Minibinder variants against a bacterial cupin type-2 domain-containing protein

The target was a cupin type-2 domain-containing protein from bacteria.

Target sequence: MELKHFPAVDAVTFDSDKVKGVSGRVLIGKDDGAGHFCMRLFEIEPGGYTPRHSHDWEHEMFFHQGEGEVLGNGAWNAVRPGSVIYMPGGEEHQIRNTGTTPLVVVCLVPSFAPEM

Starting binder sequence: LAERILRMFDNAIRRVEDEEAYMFLKRAKSLFRRYVERGESARRPFMNRARRYRDWFRNNGFYELARLLQTLLEMLR

In silico complex, binder last:
């Protein structure tokens, strides 16, 4: 059994032309012995955003804290604590923090996807 | 040796245009920094991750980045 508290898991920060104010943590993955899914957590600062992209693996998302929007099916959709999303493979998506506090999302991908 | 490897990461990160490759390089650099800070106990997590990213880069046409990671793996063998 692996038990962790997510703030203690090392984070990587991302800031570029196409991703702003994002930190990412691999909470549970292959290095913990997980063979079917990878659980990541992203924190997005107010005004921050993830890359706008598509790829062939799916996401399952749970929004833990904050308010923002998710691009999906060609439209921006509001999210808040308790929002859940299935993002199919191949669908263009982006998450942006439209609120004033950190947007915190738990994101699952299949183990064949890159863990970050 | 560590300073040279960090410069190799930084050069690659500065040049990369693909967002996924950028994020992978940032994660790999972070794990390498942890290896430098914590020593042998953090070596295996870095080496394993670098191999996975090398393979992904190779399979997705990022041949220079794959070669970079292979070089780093050989320098740290």
């Amino acid at each position: 059994m692996e038990l962790k508290h997510f703030p203690a898991v090392d984070a990587v920060t991302f800031d570029s032309d196409k991703v702003k104010g994002v930190s990412g943590r691999v909470l549970i993955g292959k290095d913990d012995g997980a063979g079917h899914f990878c659980m990541r957590l992203f924190e997005i600062e107010p005004g921050g955003y993830t890359p706008r992209h598509s790829h062939d693996w799916e996401h399952e998302m749970f929004f833990h804290q904050g308010e923002g929007e998710v691009l999906g099916n060609g439209a921006w959709n509001a999210v808040r604590p308790g929002s859940v999303i299935y993002m199919p493979g191949g669908e263009e998506h982006q998450i942006r923090n439209t609120g004033t506090t950190p947007l915190v999302v738990v994101c699952l991908v299949p183990s064949f996807a890159p863990e970050m | 040796l560590a300073e040279r490897i960090l410069r190799m990461f930084d050069n690659a990160i500065r040049r990369v245009e693909d967002e996924e490759a950028y994020m992978f390089l940032k994660r790999a650099k972070s794990l390498f920094r942890r290896y430098v800070e914590r020593g042998e106990s953090a070596r295996r997590p870095f080496m394993n991750r670098a191999r996975r990213y090398r393979d992904w880069f190779r399979n997705n046409g990022f041949y220079e980045l794959a070669r970079l990671l292979q070089t780093l793996l050989e320098m740290l063998r």

All structures here were computer models of the binder with its target, and all binding outcomes were predicted from them, not measured.

The first variant changed K to L at position 26, in the binder's second helix, and came out behind the starting design in the prediction. The lysine had hydrogen bonded to the backbone of target T13 and rested against target F14. With leucine, whose side chain cannot form such a bond, the binder could not be placed reliably. The starting design remained the parent, the design on which the next mutation was made.

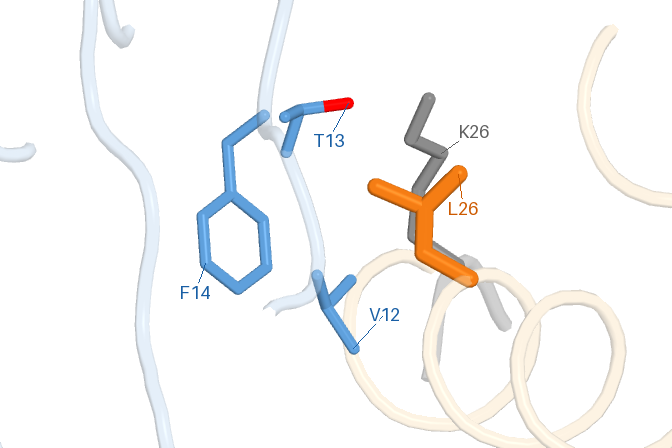
K to L at position 26, with the old side chain in gray, the new one in orange, and target V12, T13 and F14 in blue. Only one of the repeated predictions is pictured each time, with dashes for its possible hydrogen bonds; only those that persist from model to model count as bonds in the text.

Mutating E to Q at position 20, in the same helix, was predicted to be beneficial. The glutamate had lain against target W57, whereas the glutamine met target P114 and hydrogen bonded to the backbone of target M116. An amide can donate a hydrogen bond and carries no charge, which may have suited a spot near the target's acidic C-terminal end. Among other shifts, binder R27 gained a salt bridge to target E115. This variant became the parent.

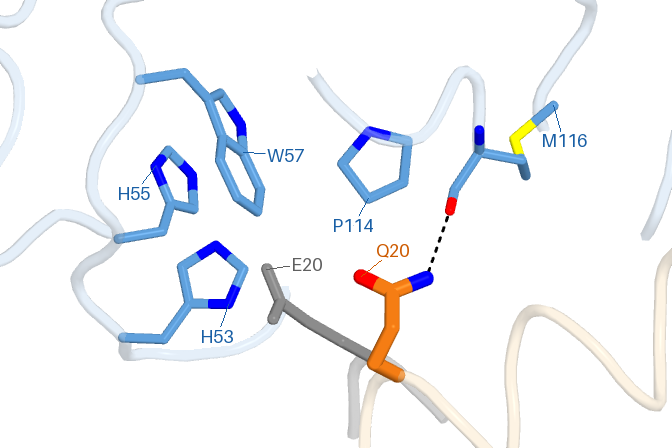
E to Q at position 20, among target H53, H55, W57, P114 and M116.

Computed binding went down with M to I at position 23, also in the second helix. Methionine had touched target F14, P51 and M116, and isoleucine kept only F14 and M116. The shorter, branched side chain probably could not span the same surface, and M23 was retained.

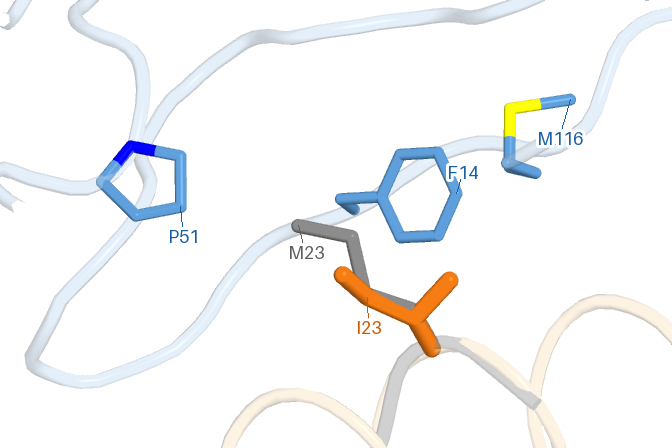
M to I at position 23, with target F14, P51 and M116.

K to L at position 26 was tried again, now alongside binder Q20, and was far inferior to the parent by the score. The model gave no dependable placement from which to read the leucine's contacts. Losing the lysine's bond to the target T13 backbone was a plausible cause, and the mutation was dropped.

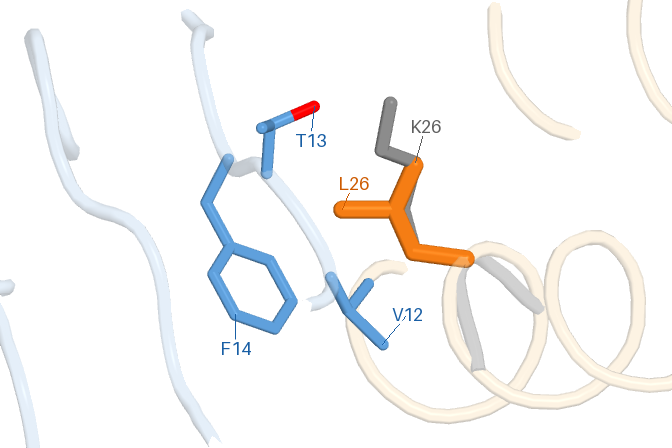
K to L at position 26, with the variant overlaid on the parent's pose beside target V12, T13 and F14.

F to M at position 24, in the second helix, came out far ahead in the prediction. Both side chains contacted target P114, so the direct contact did not explain the gain. The slimmer, more flexible methionine may have let its neighbors settle, since binder E19, Q20 and R27 now lay against target K18, W57 and M116, respectively, although a hydrogen bond and a salt bridge were lost elsewhere. M24 was carried forward.

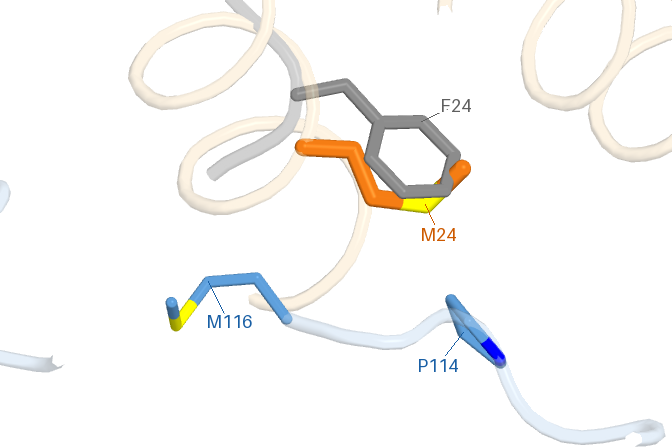
F to M at position 24, near target P114 and M116.

Changing M to Y at position 24 was predicted to be strongly deleterious. Tyrosine still reached target P114, but binder Q20 lost target W57 and binder M23 lost target M116, among other rearrangements. Together with the phenylalanine result, this suggested that a rigid aromatic ring fitted poorly here. The parent kept its methionine.

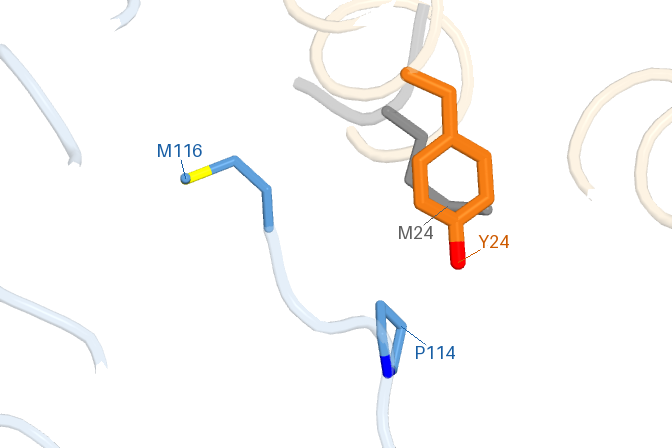
M to Y at position 24, near target P114 and M116.

With Y to S at position 22, in the second helix, computed binding went down sharply. The tyrosine had lain across target F14, S16 and V19 while hydrogen bonding to the backbone of target D15. The serine variant had no trustworthy modeled position and was discarded. Serine kept a hydroxyl, but presumably lacked both the reach and the broad surface of the ring.

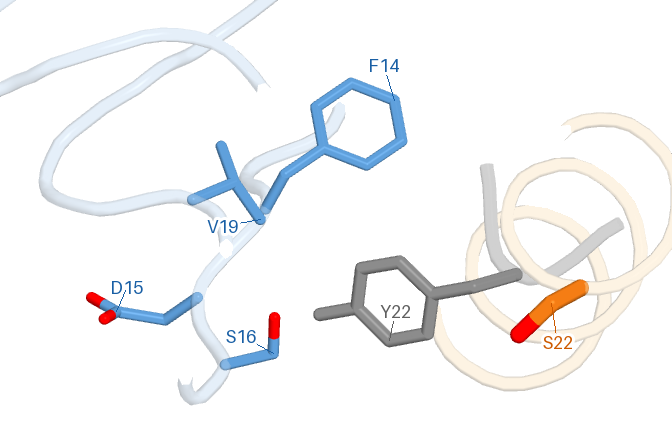
Y to S at position 22, with target F14, D15, S16 and V19.

The next variant, Y to I at position 22, fell far behind the parent in the prediction. Its placement on the target was also uncertain. Isoleucine is hydrophobic but has neither ring nor hydroxyl, so nonpolar bulk alone seemed unable to replace the tyrosine's contacts. Y22 stayed.

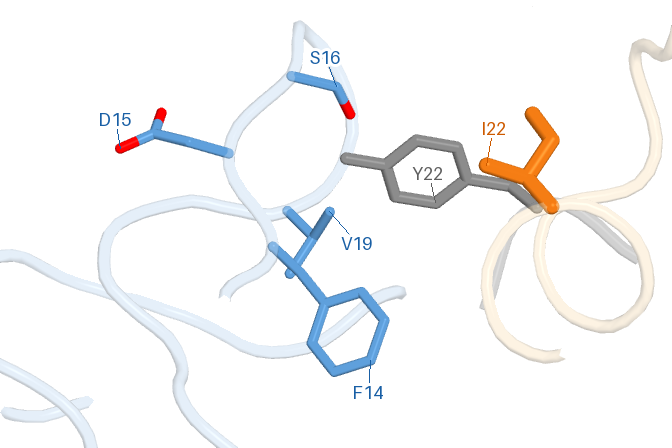
Y to I at position 22, with target F14, D15, S16 and V19.

E to A at position 17, in the loop before the second helix, was predicted to be neutral. The glutamate had only grazed target K18, and alanine made no consistent contact, so there was apparently little to lose. The mutation was not kept.

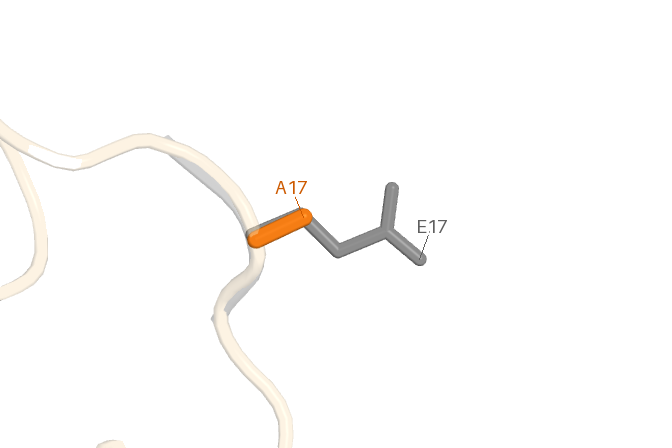
E to A at position 17, with no target residue near enough to be drawn.

R to Y at position 27, in the second helix, was superior by the score. Arginine had contacted target V26 and M116 and formed a salt bridge with target E115. Tyrosine gave up the salt bridge, kept the other contacts and added target V12, which binder S30 now touched as well. This patch of valines and methionine likely suited a ring better than a charged group. The variant became the new parent.

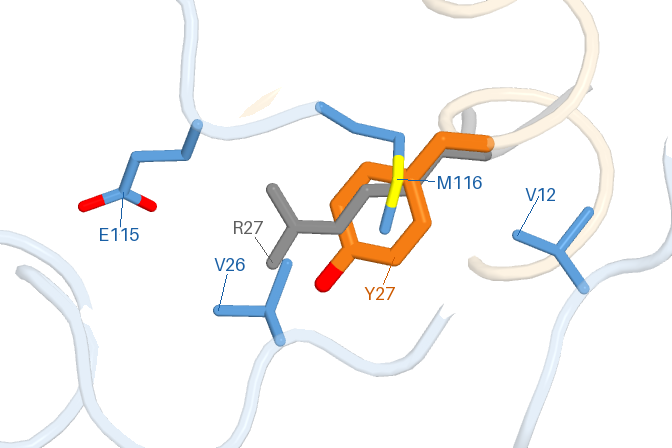
R to Y at position 27, among target V12, V26, E115 and M116.

Further along that helix, R to K at position 34 left computed binding about the same. Either residue rested against target D10 and formed a salt bridge with it, suggesting that the two positive groups were interchangeable here. The parent retained R34.

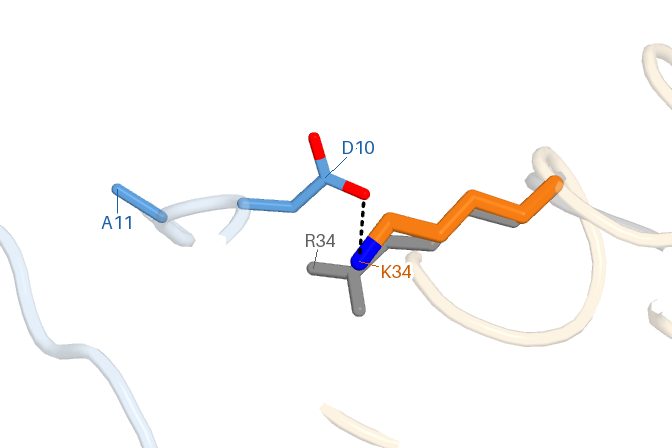
R to K at position 34, beside target D10 and A11.

In the third helix, R to F at position 52 came out about level with the parent in the prediction. Arginine had lain against target K30 and paired with the charge of target D31, while phenylalanine contacted target A113 and P114 instead. The nonpolar contacts may have roughly repaid the lost salt bridge. This mutation was not carried forward.

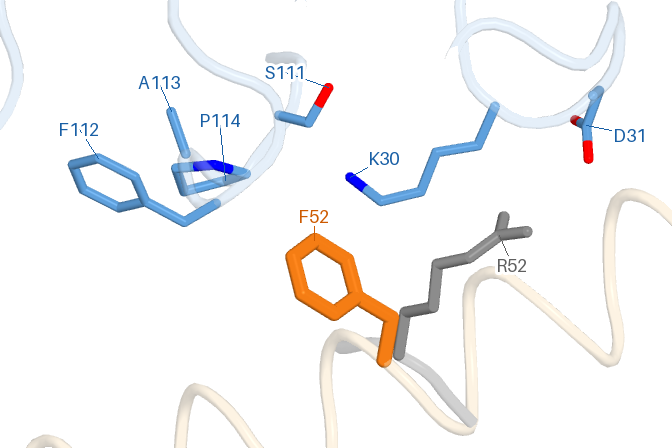
R to F at position 52, with target K30, D31, S111, F112, A113 and P114.

Y to F at position 27 was predicted to be neutral. Phenylalanine covered target V12, V26 and M116 just as tyrosine had, which implied that the ring mattered more than the hydroxyl. Y27 remained in the parent.

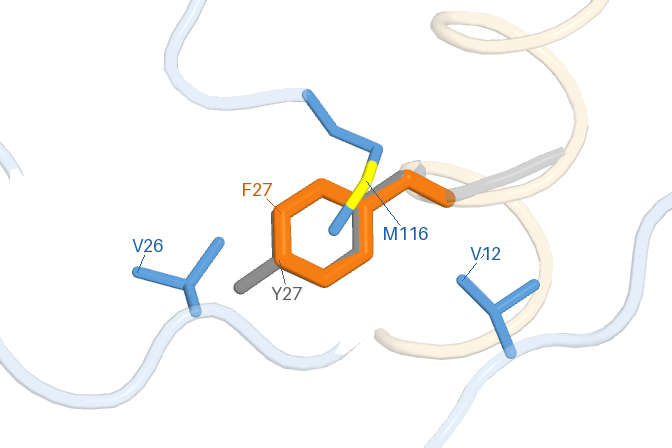
Y to F at position 27, with target V12, V26 and M116.

One variant combined E to S at position 19, in the second helix, with R to T at position 49, in the third, and computed binding went up. Serine stayed against target K18 and P51 without the glutamate's salt bridge to K18. Threonine only brushed target E115, where arginine had formed salt bridges with both that residue and target D31. Elsewhere, binder E17 gained a backbone hydrogen bond to target K18, and binder M23 and Y27 reached target M116 and E115, respectively. Smaller side chains may have allowed a closer fit, but neither mutation was tested alone, so neither could be given the credit. Both entered the parent.

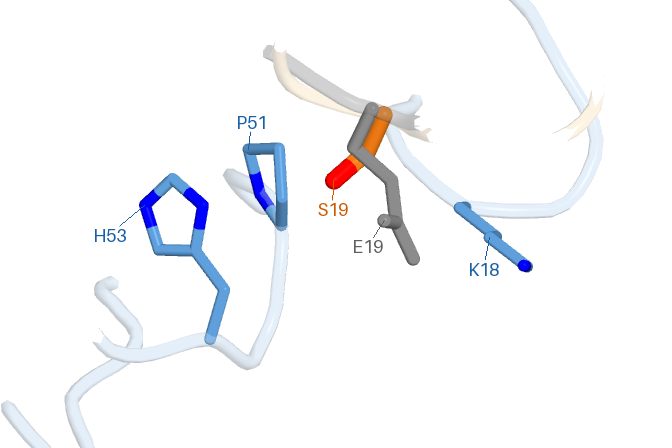
E to S at position 19, near target K18, P51 and H53.

W to L at position 56, in the third helix, was roughly equal to the new parent by the score. Tryptophan had touched target W57 and P114, and leucine kept only P114, so the contact between the two tryptophans appeared dispensable. The parent was unchanged.

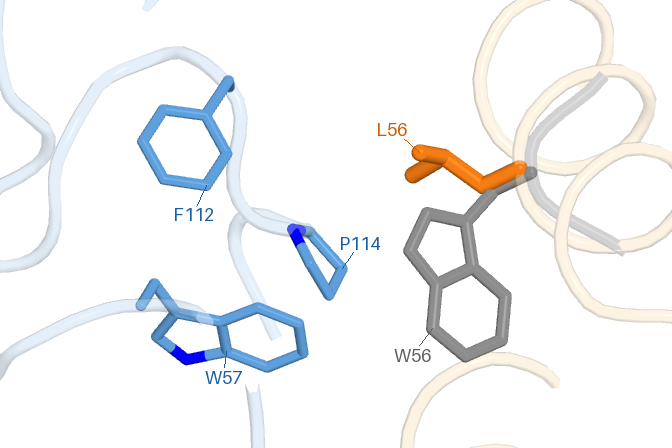
W to L at position 56, with target W57, F112 and P114.

Pairing K to Y at position 26 with S to K at position 30, both in the second helix, was predicted to be deleterious. Tyrosine still met target F14, but hydrogen bonded to the backbone of target D15 in place of T13. The new lysine touched target V12 as the serine had. Binder S19 also shifted from target K18 and P51 to H53, hinting that the helix sat differently. The effects of the two mutations could not be separated, and neither was kept.

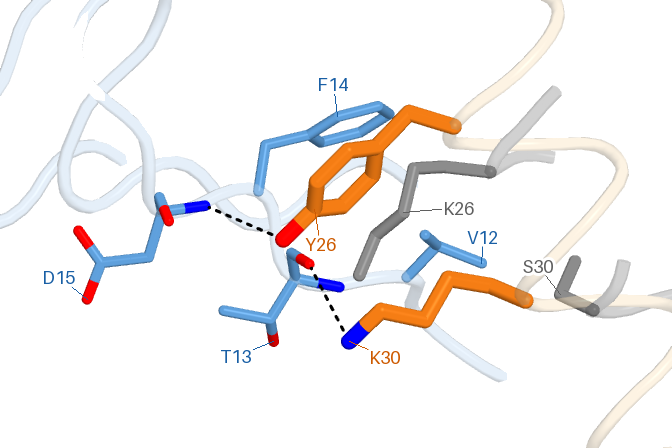
K to Y at position 26 and S to K at position 30, along target V12, T13, F14 and D15.

On the same parent, K to L at position 26 came out behind in the prediction. This time the contacts could be read: leucine stayed against target F14 but had no bond to the target T13 backbone. Binder Y22 also lost its contact with target F14 and its bond to target D15, and new contacts elsewhere apparently did not compensate. The lysine, which may have helped align the helix along this target strand, was retained.

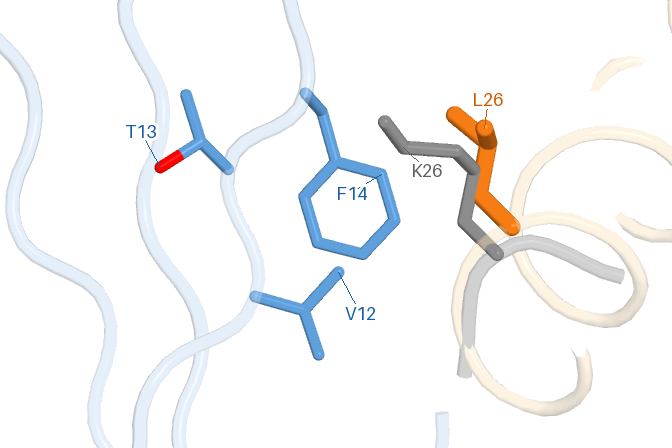
K to L at position 26, beside target V12, T13 and F14.

M to Y at position 24, repeated on this parent, sent computed binding far down. Tyrosine touched target M116 as well as P114, but binder Q20, M23 and Y27 lost their contacts with target W57, M116 and E115, respectively. As before, the ring seemed to be accommodated at its neighbors' expense, and the mutation was rejected.

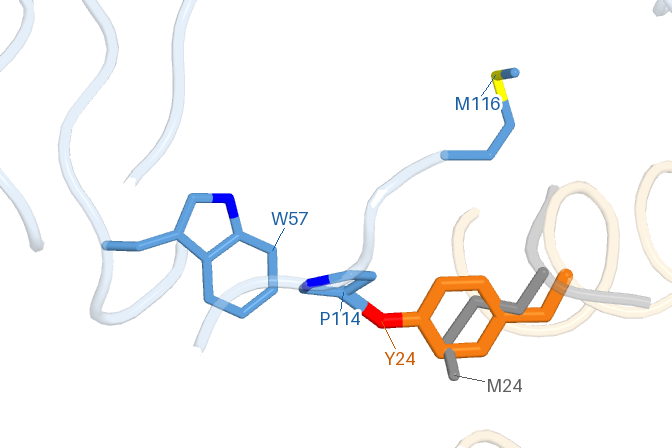
M to Y at position 24, with target W57, P114 and M116.

The best design overall carried E to S at position 19, E to Q at position 20, F to M at position 24, R to Y at position 27 and R to T at position 49. It came out far ahead of the starting design in the prediction, and its interface was modeled with confidence.

Final binder sequence: LAERILRMFDNAIRRVEDSQAYMMLKYAKSLFRRYVERGESARRPFMNTARRYRDWFRNNGFYELARLLQTLLEMLR

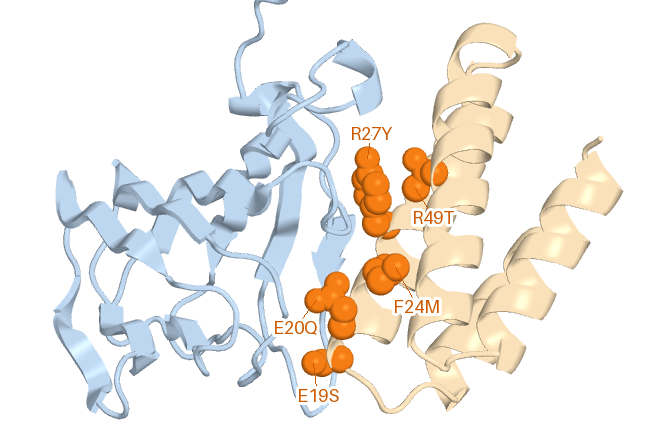
The whole final complex, with the target in pale blue, the binder in pale orange, and side chains that differ from the start as orange spheres.

Overall, the predictions favored a binder whose second helix carried the interface by combining nonpolar contact with hydrogen bonds to the target's backbone. Around target F14, that meant tyrosine at binder position 22, a long, unbranched methionine at 23 and lysine at 26. Toward target P114 and M116, it meant a neutral amide at binder position 20, a flexible methionine at 24 and an aromatic ring, either tyrosine or phenylalanine, at 27. Small polar residues at 19 and 49 were favored as a pair, even at the cost of salt bridges. Either arginine or lysine served at 34, opposite target D10, and binder positions 17, 52 and 56 tolerated the replacements tried. The predictions argued against serine or isoleucine at 22, isoleucine at 23, an aromatic ring at 24, and giving up the hydrogen bond from binder K26 to the target T13 backbone.